An exposed patch of hydrophobic side chains with a charged rim sets a binder two tasks: it must cover the nonpolar surface, and it must leave the nearby polar groups with either a partner or access to water. This was the problem posed by a site on a WYL domain-containing protein from Bacillaceae, and the binder was a nanobody. Nothing was measured; all structures and outcomes here are computational predictions.

Target sequence: MNKLLLQSINQQKRLYIIYLSNTNQITKRMIRVIRINEDRVLAYCYFKQKFRIFKLENILAVEPVREHFGA

Starting nanobody: EVQLQASGGGFVQPGGSLRLSCAASGYTVSSYTNGWFRQAPGKEREFVSAIKPGSGGTTYYADSVKGRFTISRDNSKNTVYLQMNSLRAEDTATYYCAPSLRAILRAGSSLSSYWGQGTQVTVSS

Modelled complex:
Amino acid sequence: MNKLLLQSINQQKRLYIIYLSNTNQITKRMIRVIRINEDRVLAYCYFKQKFRIFKLENILAVEPVREHFGA
Amino acid sequence: EVQLQASGGGFVQPGGSLRLSCAASGYTVSSYTNGWFRQAPGKEREFVSAIKPGSGGTTYYADSVKGRFTISRDNSKNTVYLQMNSLRAEDTATYYCAPSLRAILRAGSSLSSYWGQGTQVTVSS
């Protein structure tokens, strides 16, 4: 499992993803990864304020969120 | 390990054309979704185009480039292309290519390093 994804799971670090939605639209989402299996990601989606399942094949980009809270 | 080398950028006048290339290693380009992204100074990286796997792979474009840019690939060279026509000043950016997260995880590569250096496109009078 990739280190960035592990850090989101274990340290609750936020990520941005670029996602191809079920309606074939490209969207940018802020998430926190809960669990990953070989083809899906369970994550909390901050913009929708709920848990969502994302297909790994539709995640086109992943970047860390920069945190500016005293560190 | 997944590695991508974007090239073909340069200086061009508005209305001009450029063709970008993305040579990939560590995964088979035709087996995964591949995309082009761009980032202008001081702005967030944004989606440009994507192509789905398979010989009839469906293509997707950001609204700002639709009708002007064409994504394609050459499976024998393991390379993805972006043909950019009718270029505008707002297309000025560093362009990056990347596969889907599934390709990165299958190859065991780090997400933080797979973007590569990108290729600069500058559209100016």

Residues are numbered sequentially along each chain, without an antibody scheme. In the starting design, the nanobody's framework aromatics Phe37, Phe47, Tyr60 and Trp115 lay against the target's strands, while its Glu44 and Arg45 formed salt bridges with target Lys28 and Glu63. Of the three binding loops, CDR3 reached the helical part of the site, around target Leu5, Leu56 and Glu57. Each trial modified the best design so far, called the current lead, and was compared with it.

## Trial 1: CDR1 and CDR3

N34V + S110L gave a poorer predicted binder than the starting design. Position 34 in CDR1 had no stable contact with either side chain, and position 110 in CDR3 merely went from grazing target Asn2 to grazing Met1. Elsewhere, binder Leu105, Ser109 and Leu111 all lost contact with Asn2, while binder Lys52 and Leu105 gained packing against target Leu20 and Met1, respectively. This rearrangement may have been costly, but neither mutation could be singled out.

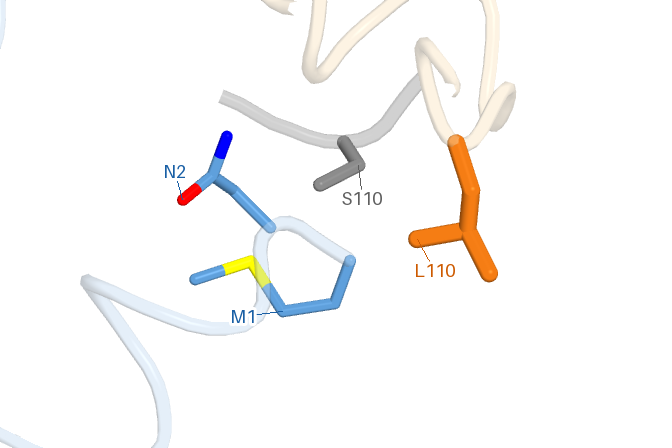
S110L is shown near target Met1 and Asn2, with the old side chain in gray, the new one in orange and target residues in blue. Each close-up shows one of several predicted models, with close polar atoms joined by dashes; a bond that most other predictions lack is treated as absent in the text.

## Trial 2: Beside target Leu60

The calculation strongly disfavored A50Q + P99G. Binder Ala50 in CDR2 and Pro99 in CDR3 had each just brushed target Leu60, and the variant could not be placed reliably on the target. Glutamine needs more room than alanine, and glycine frees a backbone that proline restrains, so crowding or a looser loop might have been responsible.

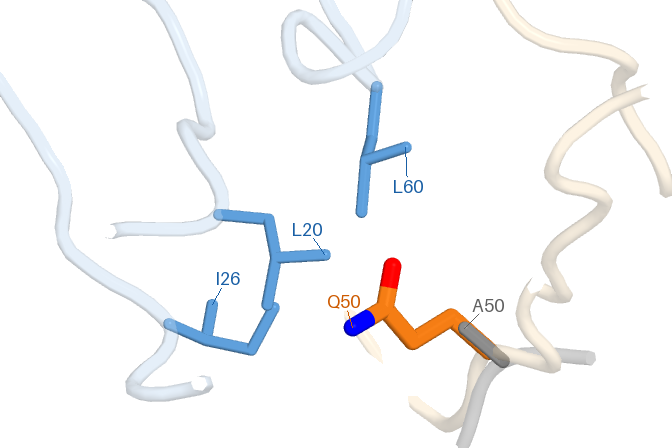
A50Q is shown with target Leu20, Ile26 and Leu60.

## Trial 3: Two CDR3 leucines

L101R + L111F was expected to reduce affinity sharply. Binder Leu101 had sat among target Leu5, Leu56, Ile59 and Val62, with a hydrogen bond between its backbone and that of Ile59. Binder Leu111 had covered target Asn2, Leu4 and Val62. No dependable binding geometry emerged for the variant. Burying a charge among aliphatic side chains is expensive, which made arginine a plausible cause, although the larger phenylalanine could also have contributed.

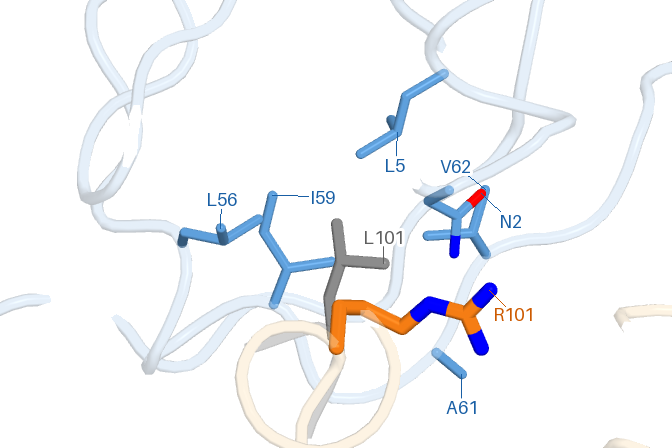
L101R is shown among target residues including Leu5, Leu56, Ile59 and Val62.

## Trial 4: Positions 101 and 102

L101V + R102K, both in CDR3, left predicted affinity about the same, and the starting design remained the current lead. Valine kept the backbone hydrogen bond to target Ile59 and packed against Ile59, Ala61 and Val62, though it no longer reached Leu5 or Leu56. Lysine lay against target Leu56 and Glu57, as arginine had, and added a salt bridge to Asp39. Each position kept its chemical character, so either both changes were tolerated or their effects cancelled.

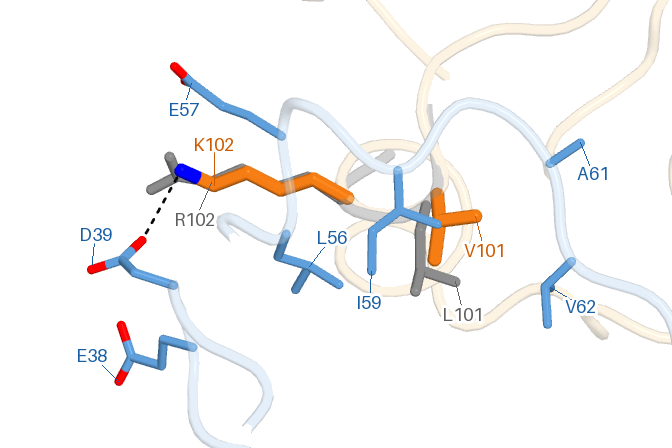
L101V + R102K is shown with target residues including Asp39, Leu56, Glu57, Ile59 and Val62.

## Trial 5: Positions 100 and 111

The calculation neither favored nor disfavored S100E + L111P in CDR3. Glutamate rested against target Glu57 as serine had, despite the like charges. Proline gave up the contacts of binder Leu111, the hydrogen bond from binder Ser109 to target Asn2 disappeared, and binder Phe47 gained contact with target Ile18. The lost interactions therefore seemed dispensable, at least in this combination.

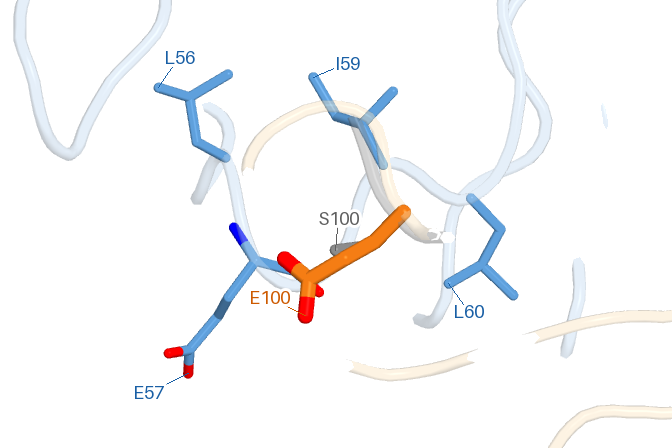
S100E is shown beside target Leu56, Glu57, Ile59 and Leu60.

## Trial 6: Position 109

With S109N, expected affinity was essentially unchanged. This CDR3 position kept its backbone hydrogen bond to target Asn2, a kind of interaction that can survive a change of side chain. Binder Lys52 gained contact with target Leu20, and binder Leu105 lost contact with Asn2, to no clear net effect.

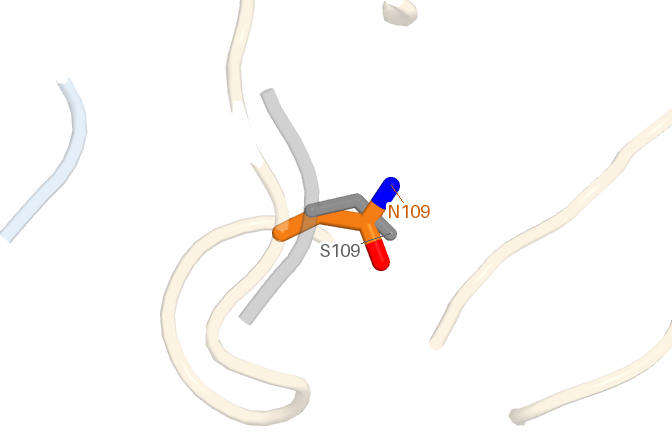
S109N is shown with no target residue near enough to be drawn.

## Trial 7: Two tryptophans

S100W + R102W produced a far poorer predicted binder. In CDR3, Ser100 had rested against target Glu57, and Arg102 against both Leu56 and Glu57. The variant's placement was too uncertain to assign new contacts. Two rigid indole rings may have been more than this stretch of interface could accommodate.

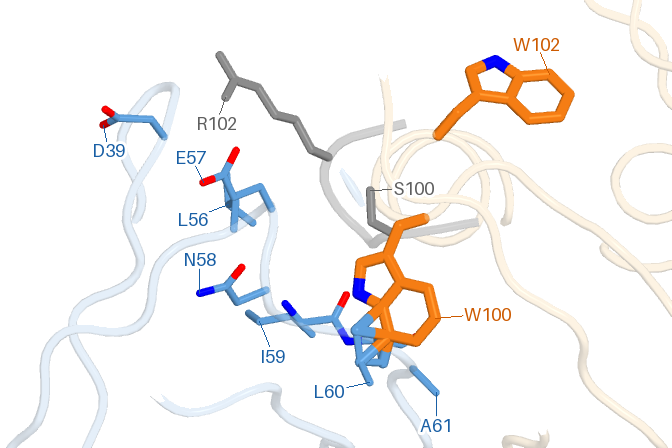
S100W + R102W is shown with target Asp39 and the segment from Leu56 to Ala61.

## Trial 8: Two charges in CDR3

L105D + S109R was disfavored by the calculation. Binder Leu105 had packed against target Asn2, Leu5 and Leu56. Aspartate retained the Leu56 contact and hydrogen-bonded to the backbone of target Met1 and Asn2, but no longer covered Leu5. Binder Arg109 made no lasting contact and Leu111 let go of target Asn2, while binder Lys52 picked up target Leu20. The new hydrogen bonds perhaps failed to repay the lost packing and the cost of stripping water from a carboxylate.

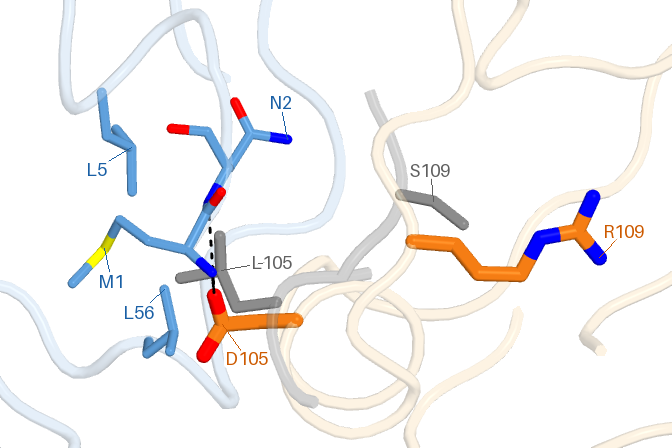
L105D + S109R is shown with target Met1, Asn2, Leu5 and Leu56.

## Trial 9: Positions 102 and 111

For R102E + L111I, a large reduction in affinity was expected. The nanobody adopted a different pose: its residue 102 moved from target Leu56 and Glu57 to Ala61 and Glu63, and its residue 111 left Asn2, Leu4 and Val62 and only skimmed target Lys28. Reversing a CDR3 charge near target Asp39 and Glu57 could have destabilized the original arrangement, though the isoleucine was not tested separately.

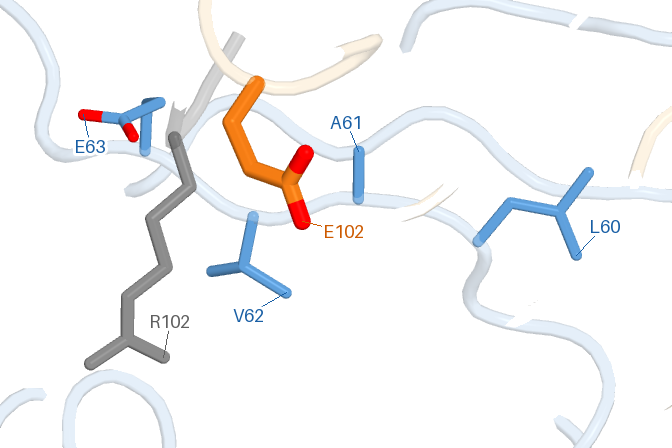
R102E is shown with target Leu60, Ala61, Val62 and Glu63, with the old binder laid onto the new pose.

## Trial 10: The start of CDR3

P99E + S100F was heavily disfavored by the calculation. Binder Pro99 had lightly touched target Leu60, and binder Ser100 had lain against Glu57; the variant yielded no trustworthy complex. As in trials 2 and 7, losing the proline's restraint or adding a ring at position 100 were both candidate explanations.

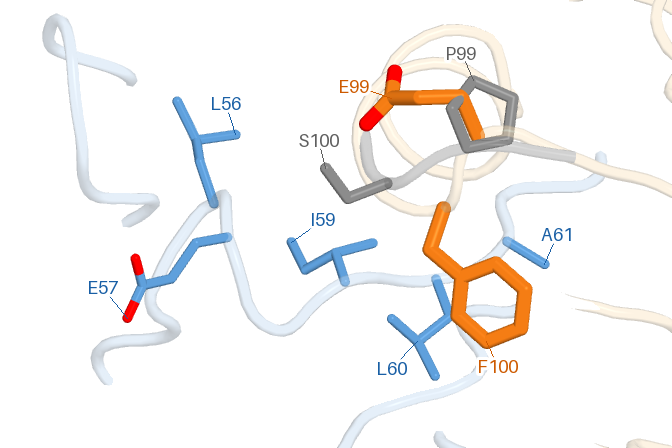
P99E + S100F is shown near target Leu56, Glu57 and Leu60, with the variant laid onto the earlier design's pose.

## Trial 11: Leucine at position 102

R102L was neither a better nor a poorer predicted binder, so the starting design was still the current lead. Leucine preserved the packing against target Leu56 and Glu57, and binder Tyr114 gained a hydrogen bond to the backbone of target Leu60. In this background, an aliphatic side chain apparently sufficed at this CDR3 position, even without a positive charge.

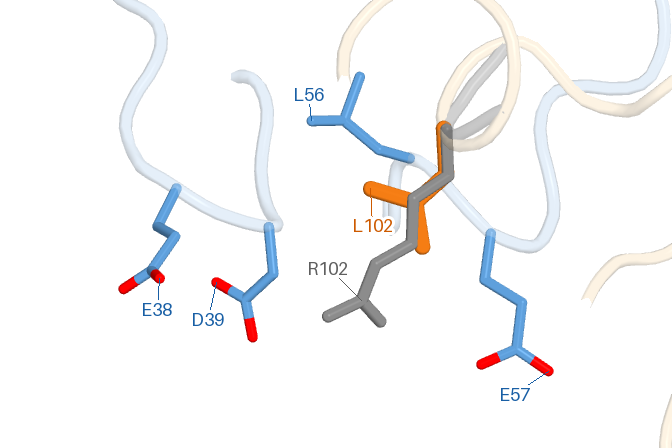
R102L is shown with target Glu38, Asp39, Leu56 and Glu57.

## Trial 12: Positions 33 and 113

T33K + S113N was expected to enhance affinity and became the current lead. In CDR1, Thr33 had contacted only target Leu60. Lysine kept that contact, reached target Leu20 and formed a hydrogen bond to Asn58. Its hydrocarbon stem can lie along leucines while its amino group finds a polar partner, which suits the edge of a hydrophobic patch. Position 113 in CDR3 had no persistent contact before or after, making lysine the likelier contributor, although the two were never separated.

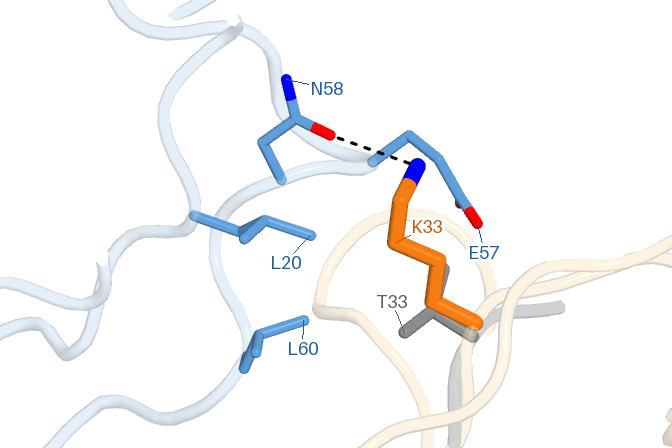
T33K is shown with target Leu20, Glu57, Asn58 and Leu60.

## Trial 13: Positions 32 and 102

Y32R + R102Y made a much poorer predicted binder. In the new current lead, binder Arg102 had a salt bridge to target Asp39 and a backbone hydrogen bond with Leu56, in addition to its earlier packing. Tyr32 in CDR1 had no stable contact. The variant had no well-defined position on the target. Tyrosine cannot supply that salt bridge, but a disturbance of CDR1 was also possible.

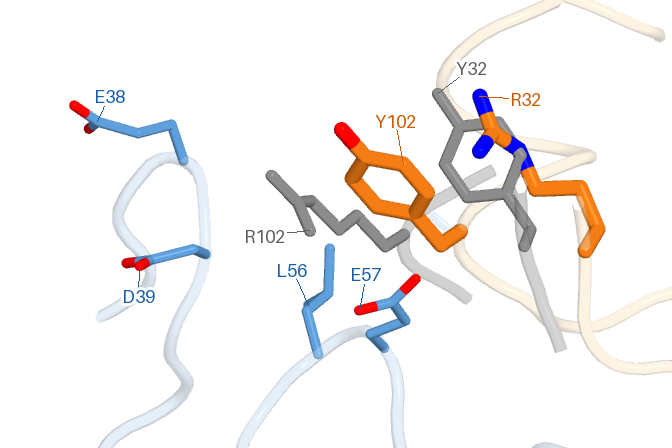
Y32R + R102Y is shown with target Glu38, Asp39, Leu56 and Glu57.

## Trial 14: Histidine at position 102

On its own, R102H was expected to reduce affinity. Histidine still lay against target Leu56 and Glu57, but lost both the salt bridge to Asp39 and the backbone hydrogen bond with Leu56. Being shorter and mostly neutral, it probably could not replace what arginine now provided. Leucine had been tolerated earlier, but in a design where arginine was not making those bonds.

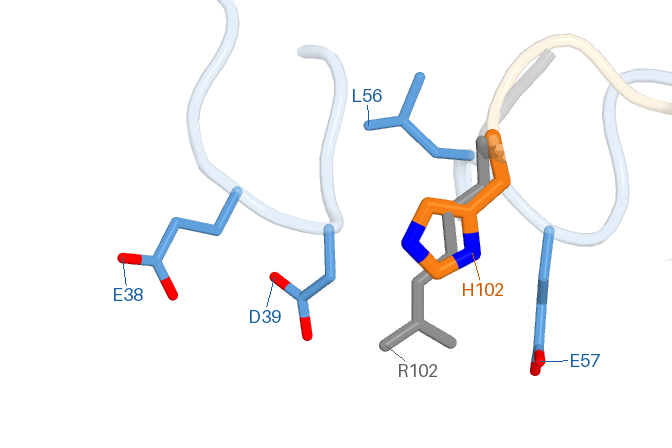
R102H is shown beside target Glu38, Asp39, Leu56 and Glu57.

## Trial 15: Positions 104 and 109

The calculation favored I104L + S109T, and both CDR3 mutations joined the current lead. Binder position 104 lost a glancing contact with target Asn2. Binder Ser109 had by now only a marginal contact with Asn2, and threonine restored the backbone hydrogen bond. Binder Leu111 gained packing against target Leu5, and binder Tyr114 took over contact with target Val62 from Leu101. Since the hydrogen bond had seemed dispensable in trial 5, the benefit may have come from this wider resettling of the loop.

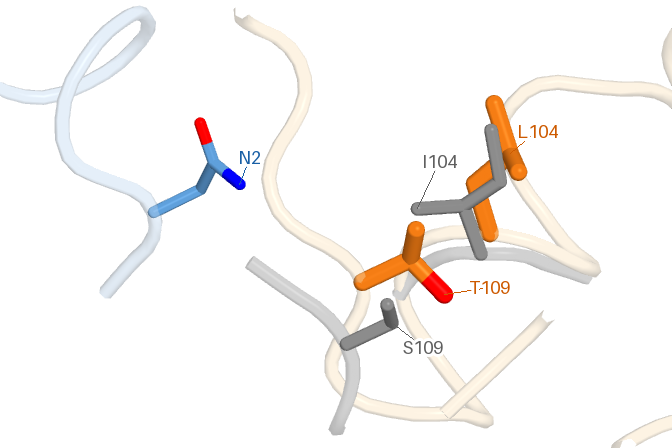
I104L + S109T is shown with target Asn2.

## Trial 16: Positions 101 and 106

L101K + R106Y was expected to reduce affinity greatly. In CDR3, Leu101 had packed against target Leu56 and Ile59 and bonded to the latter's backbone, while Arg106 had just reached target Glu38 and Asp39. No reliable complex was obtained. The result echoed trial 3, again suggesting that a charge fits poorly at position 101, although removing an arginine near two acidic residues may also have mattered.

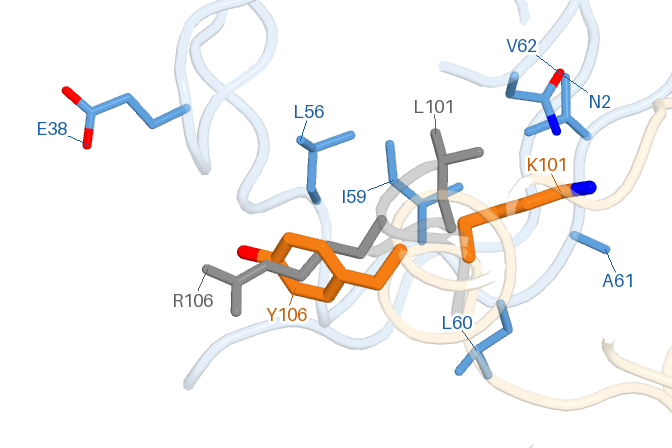
L101K + R106Y is shown with target residues including Glu38, Leu56, Ile59 and Val62.

## Trial 17: Position 112

S112E gave a better predicted binder and was carried forward. Ser112 in CDR3 had no consistent contact, and glutamate only grazed target Lys3 and Leu4. The gain belonged to this one mutation, but such slight contacts did not explain it. Attraction between the carboxylate and Lys3 was one possibility, since charges interact without close packing.

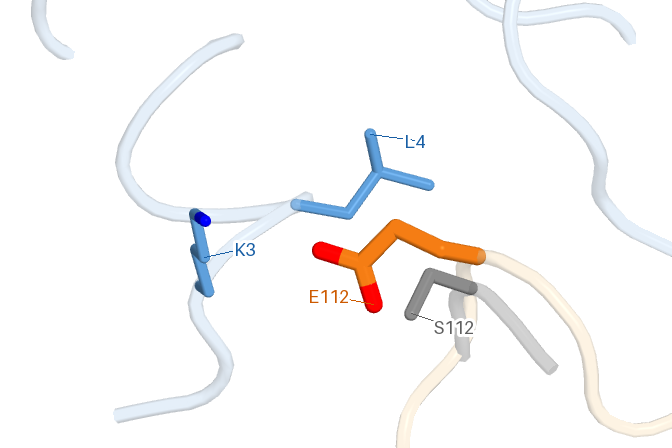
S112E is shown near target Lys3 and Leu4.

## Trial 18: Positions 100 and 105

S100L + L105I was strongly disfavored by the calculation. In the current lead, binder Ser100 hydrogen-bonded to target Glu57, and binder Leu105 covered target Asn2, Leu5 and Leu56. The variant could not be positioned with confidence. Leucine lacks serine's hydroxyl and takes more space, while isoleucine branches closer to the backbone than leucine, so either change might have upset the fit of CDR3.

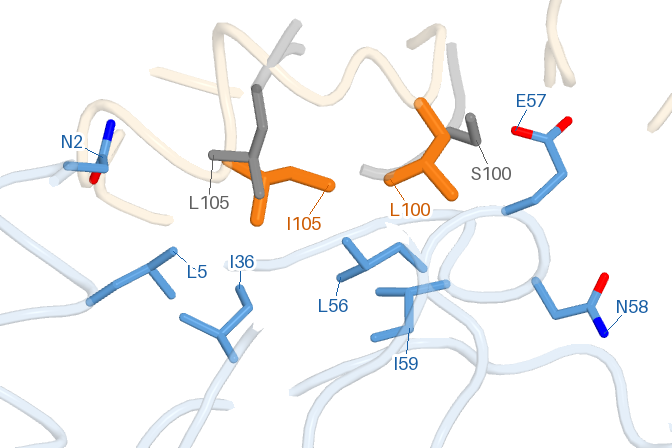
S100L + L105I is shown near target Asn2, Leu5, Leu56 and Glu57, with the variant laid onto the earlier design's pose.

## What the predictions favored

The best design overall came from trial 17 and carried T33K + I104L + S109T + S112E + S113N. It was a far better predicted binder than the starting nanobody, and its interface was modelled with confidence.

Final nanobody: EVQLQASGGGFVQPGGSLRLSCAASGYTVSSYKNGWFRQAPGKEREFVSAIKPGSGGTTYYADSVKGRFTISRDNSKNTVYLQMNSLRAEDTATYYCAPSLRALLRAGTSLENYWGQGTQVTVSS

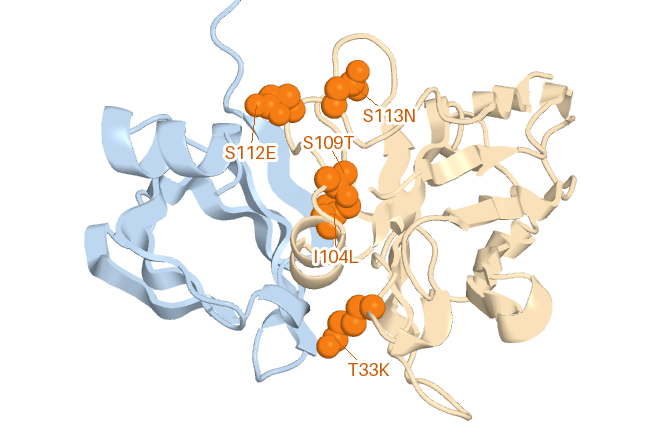
The final complex is shown with the target in pale blue, the binder in pale orange and the side chains that differ from the start as orange spheres.

The predictions favored a hydrophobic center with polar partners around it. Binder Phe37, Phe47, Tyr60 and Trp115 covered target Ile18, Leu20, Ile26, Leu60 and Ala61, flanked by the salt bridges of binder Glu44 and Arg45; none of these framework positions was varied. Binder Leu101, Leu105 and Leu111 supplied aliphatic packing, although the last appeared less essential. Backbone hydrogen bonds from binder positions 101 and 102 tied CDR3 to target Ile59 and Leu56.

At the rim, the favored binder had a long lysine at 33 spanning target Leu20, Leu60 and Asn58, a small hydrogen-bonding serine at 100 facing target Glu57, an arginine at 102 paired with target Asp39, and a glutamate at 112 near target Lys3. Binder Leu104 and Thr109 were favored as a pair.

The calculation disfavored histidine at binder position 102. It also disfavored variants that replaced Pro99 or Leu105, or placed glutamine at 50, a large hydrophobic residue at 100, a positive charge at 101, or a large aromatic or acidic residue at 102. Those came only in double mutants, so they are best read as likely things to avoid when trying to preserve predicted affinity.